Researcher: The target is a phage-like baseplate assembly protein, possibly just one domain of it: MATDPHIKNLIRMGRVSSIHPAEMAVKVVFEDKDNLVSDMLPVLVRGSSGNRDYWLPDVGEQVCCLMLPNGHNAGICLGSYYSESDPPTIADAQKRRIDFGDGSFVEFDRATGGLTIRCTGDIVVNGRTISLN

The starting design is a 68-residue minibinder: SSSREVLKEFRRQFSFEQIVEILIEALKSMREHGLVDIEDAIEMFVEAFFEDEKEREEALKILRKKFN

Modelled complex:
């Protein structure tokens, strides 16, 4: 069955035009919509009450948005994605990695069981106890 | 509006089947633009867009079949 064309119009790909850290939100420019700039779009997070996820996309980052169908510029930012112009730094299904843009990263390699943490700044580890082999 | 309020509005305006169709089109668009972890996105979207556990289970089944 063919997808309802109205539903496809709710999904817009754009770039972050501004970030709003206190609201966990962004405004997004939609170049294919004559450079329309959205209202504040909250960013979808994995936890927002007990466990809290805080990770905003950067200005200029490509994002997928789901827009409300009422003609207003409101909706939700679903998240970022890689592209040919912004490809991932690795291509290895055995790895889980976060790059922080300054050369810092955290990586786990399932093939070796290795954890690598590289920081350009200080690493601070605090706990009631710290056990090392 | 908070993400919770926006998501509530989507649940008010659309049926279960329509929300699944919306998520299929969002996932297709993201994959065309380079999404590499489709399963992670499926899980995140289903948790966000459905509050009822039986609806979550059914949506996961449909989306996994569609993309895997």
């Amino acid at each position: 069955m063919a997808t309802d064309p109205h539903i496809k119009n709710l999904i817009r790909m754009g770039r972050v035009s501004s970030i709003h850290p206190a609201e966990m939100a962004v405004k997004v420019v939609f170049e294919d919509k004559d450079n329309l700039v959205s209202d504040m779009l909250p960013v979808l997070v994995r936890g927002s009450s007990g466990n809290r996820d805080y990770w905003l996309p950067d200005v200029g980052e490509q994002v997928c948005c789901l827009m409300l169908p009422n003609g207003h510029n409101a909706g939700i930012c679903l998240g970022s994605y890689y592209s040919e112009s912004d490809p991932p730094t690795i291509a290895d299904a055995q790895k889980r990695r976060i790059d922080f843009g300054d050369g810092s990263f955290v990586e786990f390699d399932r093939a070796t069981g290795g954890l690598t943490i590289r920081c350009t700044g200080d690493i601070v580890v605090n706990g009631r106890t710290i056990s090392l082999n | 509006s908070s993400s919770r309020e926006v998501l509530k509005e989507f649940r008010r305006q659309f049926s279960f089947e329509q929300i699944v169709e919306i998520l299929i089109e969002a996932l297709k668009s993201m994959r065309e633009h380079g999404l590499v972890d489709i399963e992670d996105a499926i899980e995140m979207f289903v948790e966000a867009f459905f509050e009822d556990e039986k609806e979550r289970e059914e949506a996961l089944k449909i989306l996994r079949k569609k993309f895997n």

Where does it sit?

Modeller: Its three helices cover a largely hydrophobic patch that includes the target's Ile7, Leu10, Ile11, Leu44, Leu66, Ile76 and Leu78, with Arg46, Tyr81 and Arg96 around the edge. All structures and outcomes here are model predictions, untested by experiment.

Researcher: The first step combines p.Glu9Phe, p.Gln13Trp and p.Ser29Asp, at binder positions touching the target's Leu68, Pro69 and Met13, respectively. How does it compare with the template, our best design so far?

Modeller: It is predicted to bind far worse, with no reliable pose. A charge beside the target's Met13 or the bulky rings on helix 1 could be responsible.

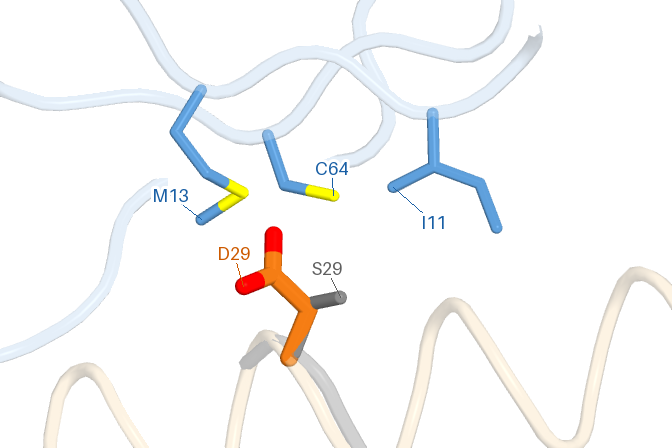
The p.Ser29Asp swap, laid onto the template's pose, near target Ile11, Met13 and Cys64, with the old side chain gray, the new one orange and target residues blue. Here and below, any dashes link polar atoms that lie close in one sampled model; only those that persist from model to model count as bonds in the text.

Researcher: Next come p.Ser1Gln, p.Glu21Lys and p.His33Lys. Ser1 grazes target Pro42, Glu21 touches target Thr3 and Ile7 and hydrogen-bonds to the Asp4 backbone, and His33 rests on target Met13 and Tyr81. Better or worse?

Modeller: Far worse, by prediction, and the binder's placement is uncertain. Reversing one charge and replacing a ring with another charge may both contribute.

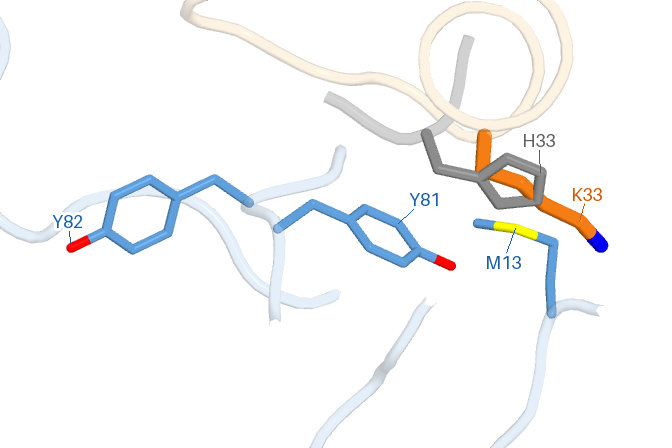
The p.His33Lys swap with target Met13, Tyr81 and Tyr82.

Researcher: Take p.Ser1Leu, p.His33Trp and p.Met44Tyr. The first two sites are as before, and the binder's Met44 lies along target Leu44, Val45 and Arg46. Do these impair binding?

Modeller: Yes, predicted binding is severely impaired, and no dependable pose emerges. The larger rings may not fit, though no swap can be singled out.

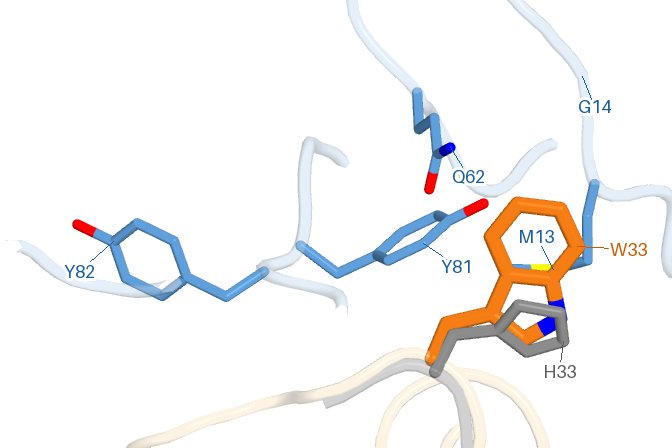
The p.His33Trp swap, overlaid on the template's pose, with target Met13, Gln62, Tyr81 and Tyr82.

Researcher: The binder's Ala26, on helix 2, touches target Ile11. Is the p.Ala26Ile variant worse than the template?

Modeller: Yes, it is predicted to be worse. Isoleucine reaches target Leu66 and Leu78 as well as Ile11, but the binder's Phe14 loses target Pro69, its Ile22 loses Leu10, and its Ser3 shifts from Pro42 to Ile76. The extra bulk probably unseats its neighbours.

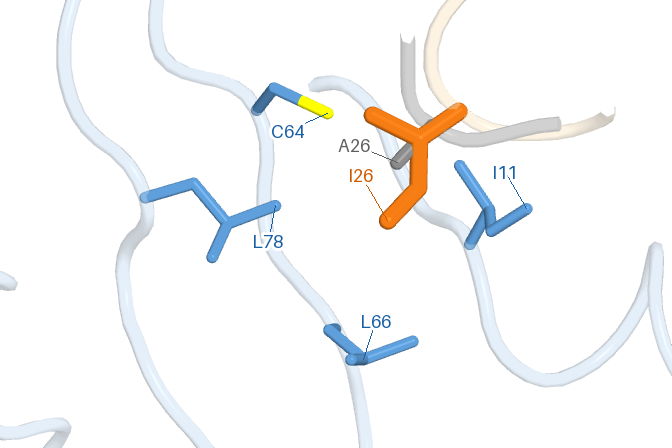
The p.Ala26Ile swap with target Ile11, Cys64, Leu66 and Leu78.

Researcher: How does p.Glu21Ala alter recognition? That glutamate lies against target Thr3 and Ile7 and bonds to the Asp4 backbone.

Modeller: Modelled recognition worsens. Alanine only brushes target Ile7 and has no side-chain group for hydrogen bonding, which likely loosens the hold on the target's N-terminal stretch.

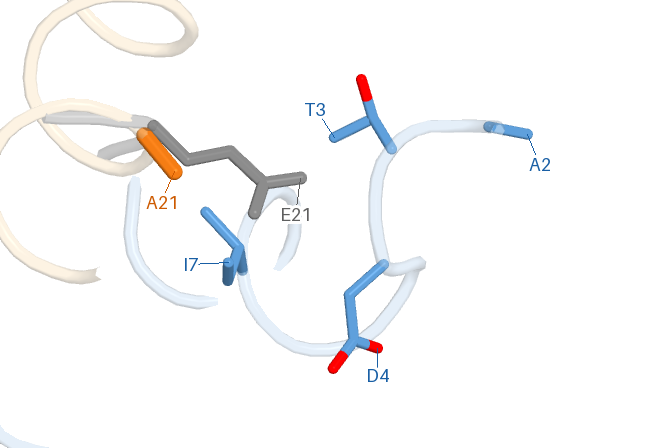
The p.Glu21Ala swap with target Thr3, Asp4 and Ile7.

Researcher: The binder's Phe10 sits on target Leu66, Met67 and Leu68, and its Asp40 forms a salt bridge with target Arg46. Does p.Phe10Tyr with p.Asp40Gln improve binding?

Modeller: No, it makes predicted binding worse and leaves the pose in doubt. Tyrosine brings a hydroxyl to a greasy surface, and glutamine lacks the charge for a salt bridge. Either could matter.

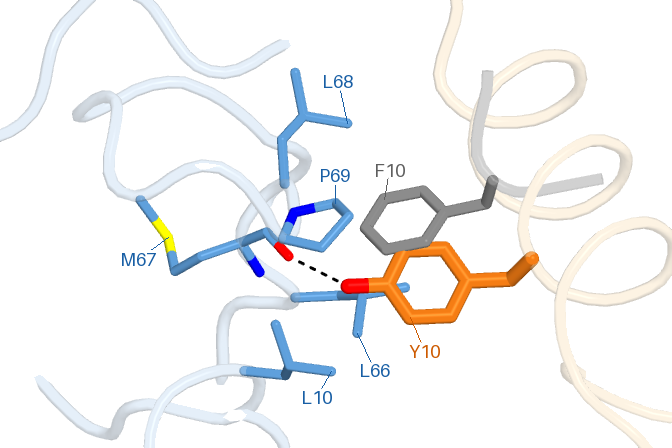
The p.Phe10Tyr swap with target Leu66, Met67, Leu68 and Pro69.

Researcher: How does p.His33Arg with p.Asp40Glu compare? These replace the ring on target Met13 and Tyr81, and the acid paired with target Arg46.

Modeller: It is expected to bind worse than the template, with no trustworthy pose. Glutamate keeps the charge, so its extra length or the loss of histidine may be the difficulty.

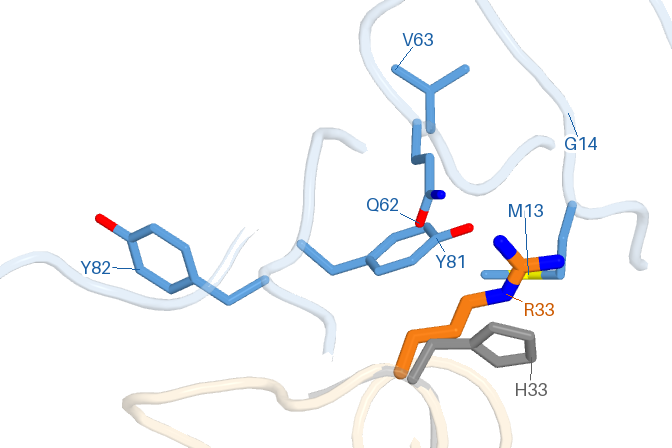
The p.His33Arg swap, overlaid on the template's pose, with target Met13, Gln62, Tyr81 and Tyr82.

Researcher: Gly34, in a binder loop, only skims target Tyr82. Would binding be better or worse after p.Gly34Tyr?

Modeller: Worse, the prediction suggests. The ring meets target Tyr81 and Tyr82, and the binder's Arg4 gains a hydrogen bond to target Ser48, but its Asp40 loses the salt bridge to Arg46. The loop may also need glycine's backbone freedom.

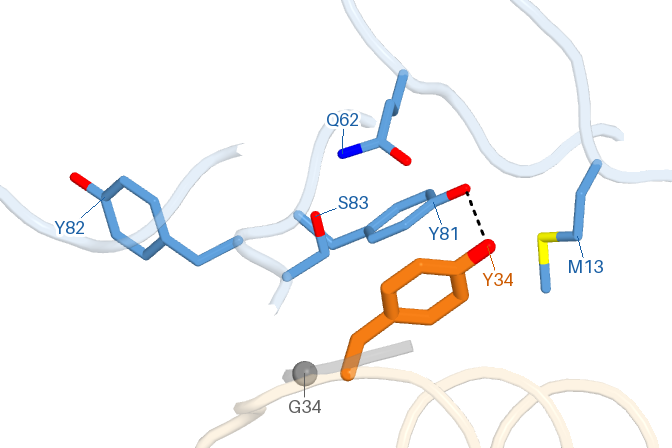
The p.Gly34Tyr swap with target Met13, Tyr81 and Tyr82.

Researcher: The binder's Glu25 stretches across target Thr3, Ile7, Lys8 and Ile11. Does p.Glu25Val impair binding?

Modeller: Yes, greatly in the prediction, and the binder finds no convincing placement. Valine is shorter, uncharged and less suited to a helix, so it may lose both reach and polar contact here.

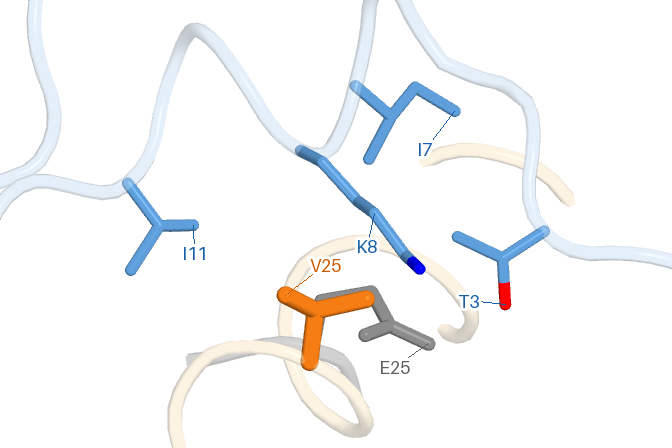
The p.Glu25Val swap with target Thr3, Ile7, Lys8 and Ile11.

Researcher: Ser3, early in the binder's first helix, touches target Pro42. Is the p.Ser3Gln variant worse than the template?

Modeller: No, it is predicted to be better, and it becomes the template. Glutamine keeps target Pro42, reaches Leu44 and hydrogen-bonds to the Val45 backbone. A longer side chain with a polar tip seems to anchor this end, although the binder's Ala26 slips off target Ile11.

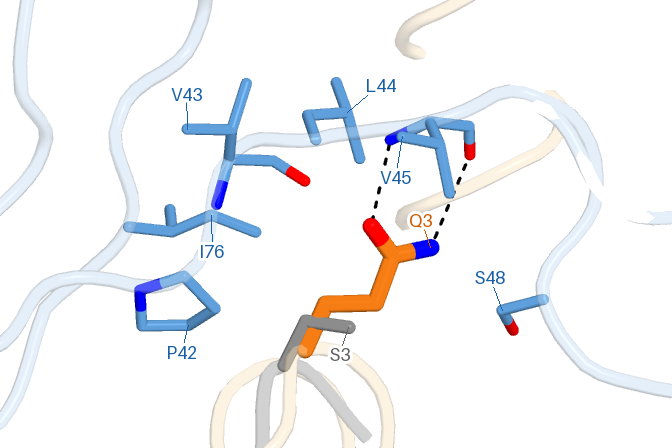
The p.Ser3Gln swap with target Pro42, Leu44 and Val45.

Researcher: How do p.Phe14Met, p.His33Val and p.Met44Glu alter recognition? Phe14 contacts target Leu10 and Pro69, His33 target Met13 and Tyr81, and Met44 the target's Leu44 to Arg46.

Modeller: Predicted recognition worsens sharply, and the pose is unresolved. Two rings disappear while a hydrophobic side chain turns acidic, so the cause could lie at any of these sites.

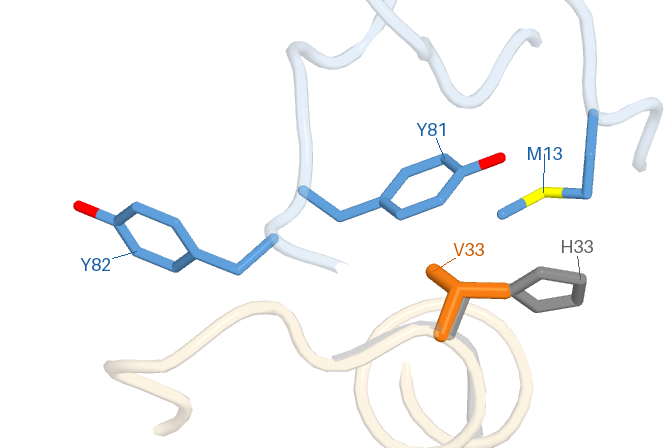
The p.His33Val swap, overlaid on the template's pose, with target Met13, Tyr81 and Tyr82.

Researcher: Does p.Ser2Ile with p.Phe10Ile improve binding? Ser2 grazes target Pro42, and Phe10 currently covers target Leu66 and Leu68.

Modeller: No, computed binding is much worse, without a credible pose. Isoleucine may not cover the surface that a flat ring does, though the swap at binder position 2 could contribute.

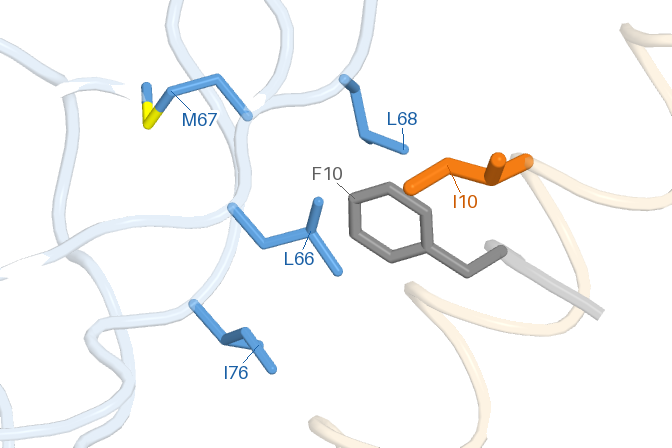
The p.Phe10Ile swap with target Leu66, Met67, Leu68 and Ile76.

Researcher: How does p.Gln3Tyr with p.Phe10Leu compare? Gln3 touches target Pro42 and Leu44 and bonds to the Val45 backbone, while Phe10 spans target Leu66 and Leu68.

Modeller: It is predicted to bind far worse. Tyrosine keeps target Pro42 and Leu44 and adds Ile76, but drops the hydrogen bond. The new leucine holds only target Leu66, and the binder's Val6 shifts from Pro42 to Leu68. Helix 1 may lose two anchors at once.

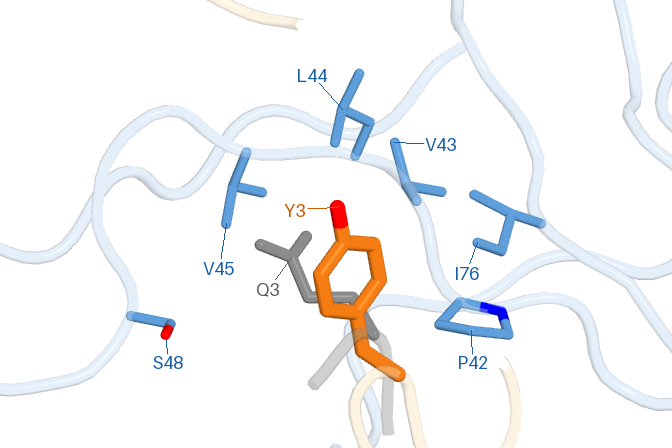
The p.Gln3Tyr swap with target Pro42, Leu44, Val45 and Ile76.

Researcher: Consider p.Gln13Leu, p.Phe14Tyr and p.Met30Phe. Gln13 now skims target Leu68 and Pro69, Phe14 touches target Leu10 and Pro69, and Met30 meets target Cys64. Better or worse?

Modeller: Better, as modelled, and all three pass into the template. Leu13 settles on target Pro69, Tyr14 lies against target Leu10 and His6 and hydrogen-bonds to the latter, and Phe30 spreads over target Cys64, Leu78, Gly79 and Tyr81. Fuller packing and the new bond plausibly outweigh the binder's Glu25 leaving target Ile7 and its Val36 leaving Tyr82. The credit cannot be divided among the swaps.

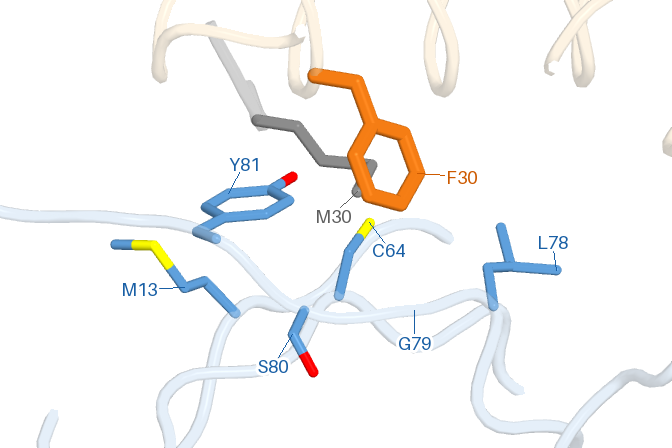
The p.Met30Phe swap with target Cys64, Leu78, Gly79 and Tyr81.

Researcher: Do p.Leu7Met, p.Phe30Tyr and p.Met44Lys impair binding? Leu7 rests on target Ile76, Phe30 fills the patch just described, and Met44 follows the target's Leu44 to Arg46.

Modeller: Yes, predicted binding is impaired. Met7 keeps target Ile76, and Tyr30 keeps the ring's contacts while adding hydrogen bonds to the backbone of target Leu78 and Gly79. Lys44 retains only target Leu44. Those bonds may not repay the cost of taking a hydroxyl out of water, or the other swaps may outweigh them.

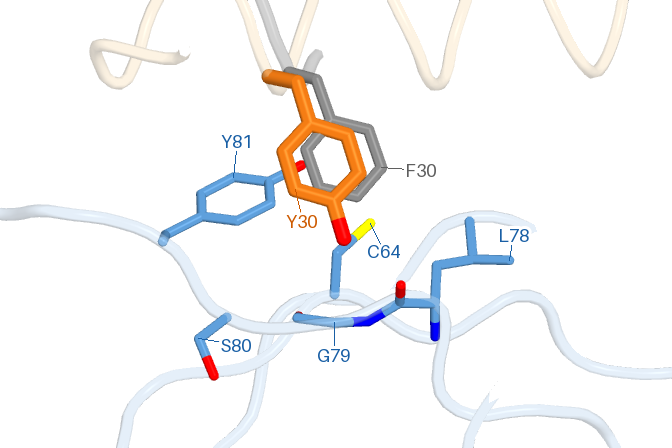
The p.Phe30Tyr swap with target Cys64, Leu78, Gly79 and Tyr81.

Researcher: Is a variant with p.Leu7Phe and p.Met44Leu worse? Again, the old residues touch target Ile76 and the target's Leu44 to Arg46.

Modeller: Yes, it is expected to be worse. Phe7 adds target Leu44, while the new leucine keeps target Leu44 and Arg46 but misses Val45. Despite some gains elsewhere, the binder's Ala48 and Phe49 lose target Leu44 and Leu78, respectively. The new ring may be crowding helix 3 away.

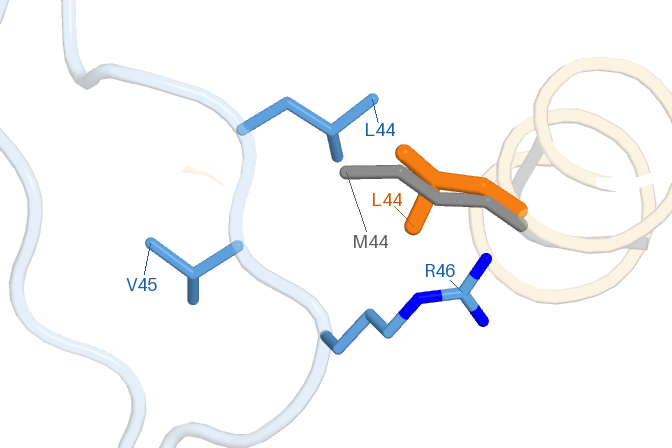
The p.Met44Leu swap with target Leu44, Val45 and Arg46.

Researcher: How does p.Leu35Gly with p.Met44Arg alter recognition? The binder's Leu35 is a loop residue with no lasting target contact, and Met44 still lies along the target's Leu44 to Arg46.

Modeller: Predicted recognition improves, and this pair joins the template. Gly35 just brushes target Tyr82, and Arg44 lies against target Arg46 despite their like charges. The binder's Glu25 gains a hydrogen bond to target Thr3, while its Asp40 loses a backbone hydrogen bond with Arg46 but keeps the salt bridge. The contacts do not readily explain the gain, though glycine may relax the loop.

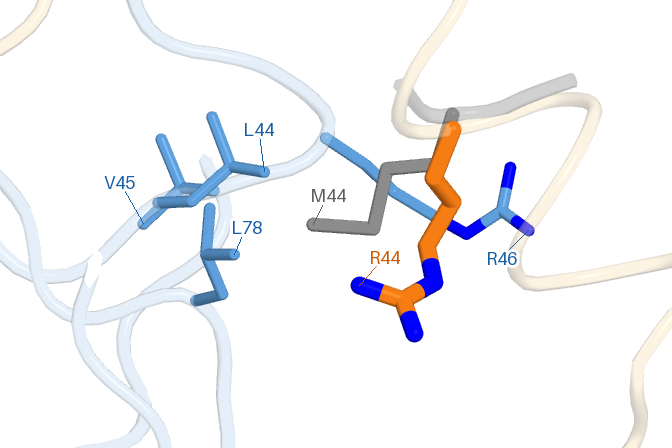
The p.Met44Arg swap with target Leu44, Val45, Arg46 and Leu78.

Researcher: Do p.Arg12Pro, p.Tyr14Phe and p.Ala26Ile improve binding? Arg12 has no regular target contact, Tyr14 bonds to target His6 and touches Leu10, and Ala26 now only grazes target Ile11 and Leu78.

Modeller: No, they make predicted binding far worse. Pro12 stays clear of the target but probably disrupts helix 1, and Phe14 loses target His6. Ile26 presses on target Ile11 and Leu78, while the binder's Ile22 again loses Leu10, its Val6 loses Ile76 and its Ser29 loses Met13. All three swaps could contribute.

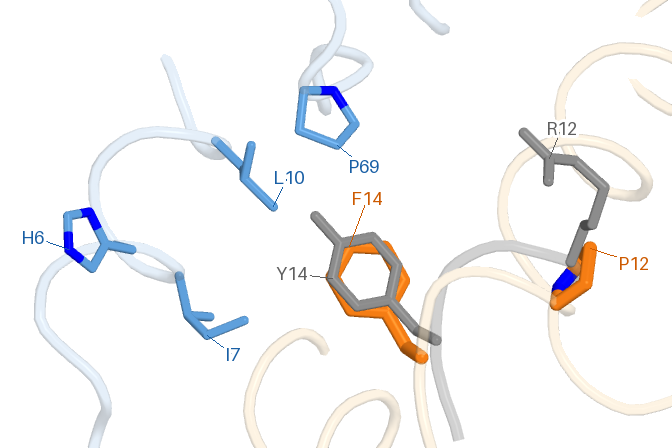
The p.Tyr14Phe and p.Arg12Pro swaps with target His6, Ile7, Leu10 and Pro69.

Researcher: How do p.Gln3Ser, p.Ile22Ser and p.Arg44Val compare with the template? Gln3 holds target Pro42, Leu44 and the Val45 backbone, Ile22 sits among target Ile7, Leu10 and Leu66, and Arg44 meets target Arg46.

Modeller: The variant is predicted to bind far worse, and its pose is unreliable. It reverses the helpful glutamine swap and puts a small polar residue into a hydrophobic cluster, both likely costs. Valine's share is unclear.

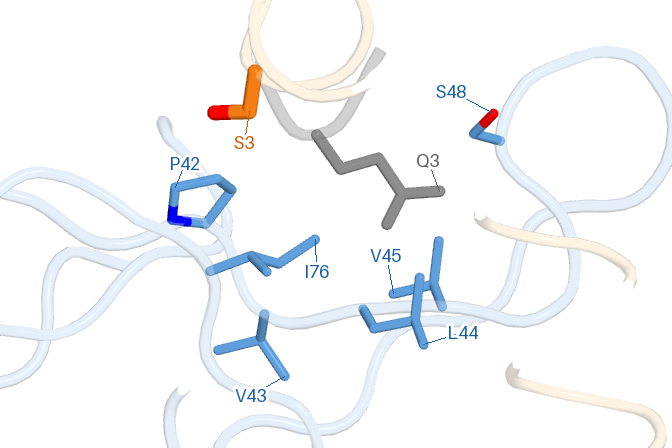
The p.Gln3Ser swap, overlaid on the template's pose, with target Pro42, Leu44 and Val45.

Researcher: Which design is best overall?

Modeller: The template carrying p.Ser3Gln, p.Gln13Leu, p.Phe14Tyr, p.Met30Phe, p.Leu35Gly and p.Met44Arg. It is predicted to bind far better than the start, with a confidently modelled interface. Its sequence is: SSQREVLKEFRRLYSFEQIVEILIEALKSFREHGGVDIEDAIERFVEAFFEDEKEREEALKILRKKFN

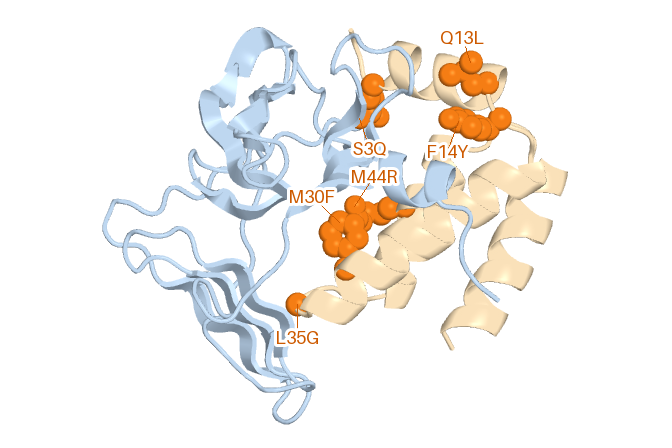
The whole final complex, with the target pale blue, the binder pale orange and side chains that differ from the start shown as orange spheres.

Researcher: So what does this target want from a binder?

Modeller: The predictions favor a closely fitted hydrophobic centre. The binder's Phe10, Phe30, Phe45 and Phe49 cover the surface around target Leu44, Cys64, Leu66 and Leu78, supported by aliphatic side chains at binder positions 6, 7, 13 and 22. Position 26 seems best kept small.

At the rim they favor polar side chains that reach a partner: Gln3 for the target's Val45 backbone, Tyr14 for its His6, Glu25 for its Thr3, and Asp37 and Asp40 for its Arg96 and Arg46. The binder's Glu21 is worth keeping too, though it is not a steady contact in the final model. Gly35 and Arg44 are supported only as a pair.

Replacing the binder's Phe10 or His33 looks risky, although neither is ever changed alone. The predictions also argue against proline within helix 1, and against added bulk at binder positions 26 and 34, where new contacts come at the expense of existing ones.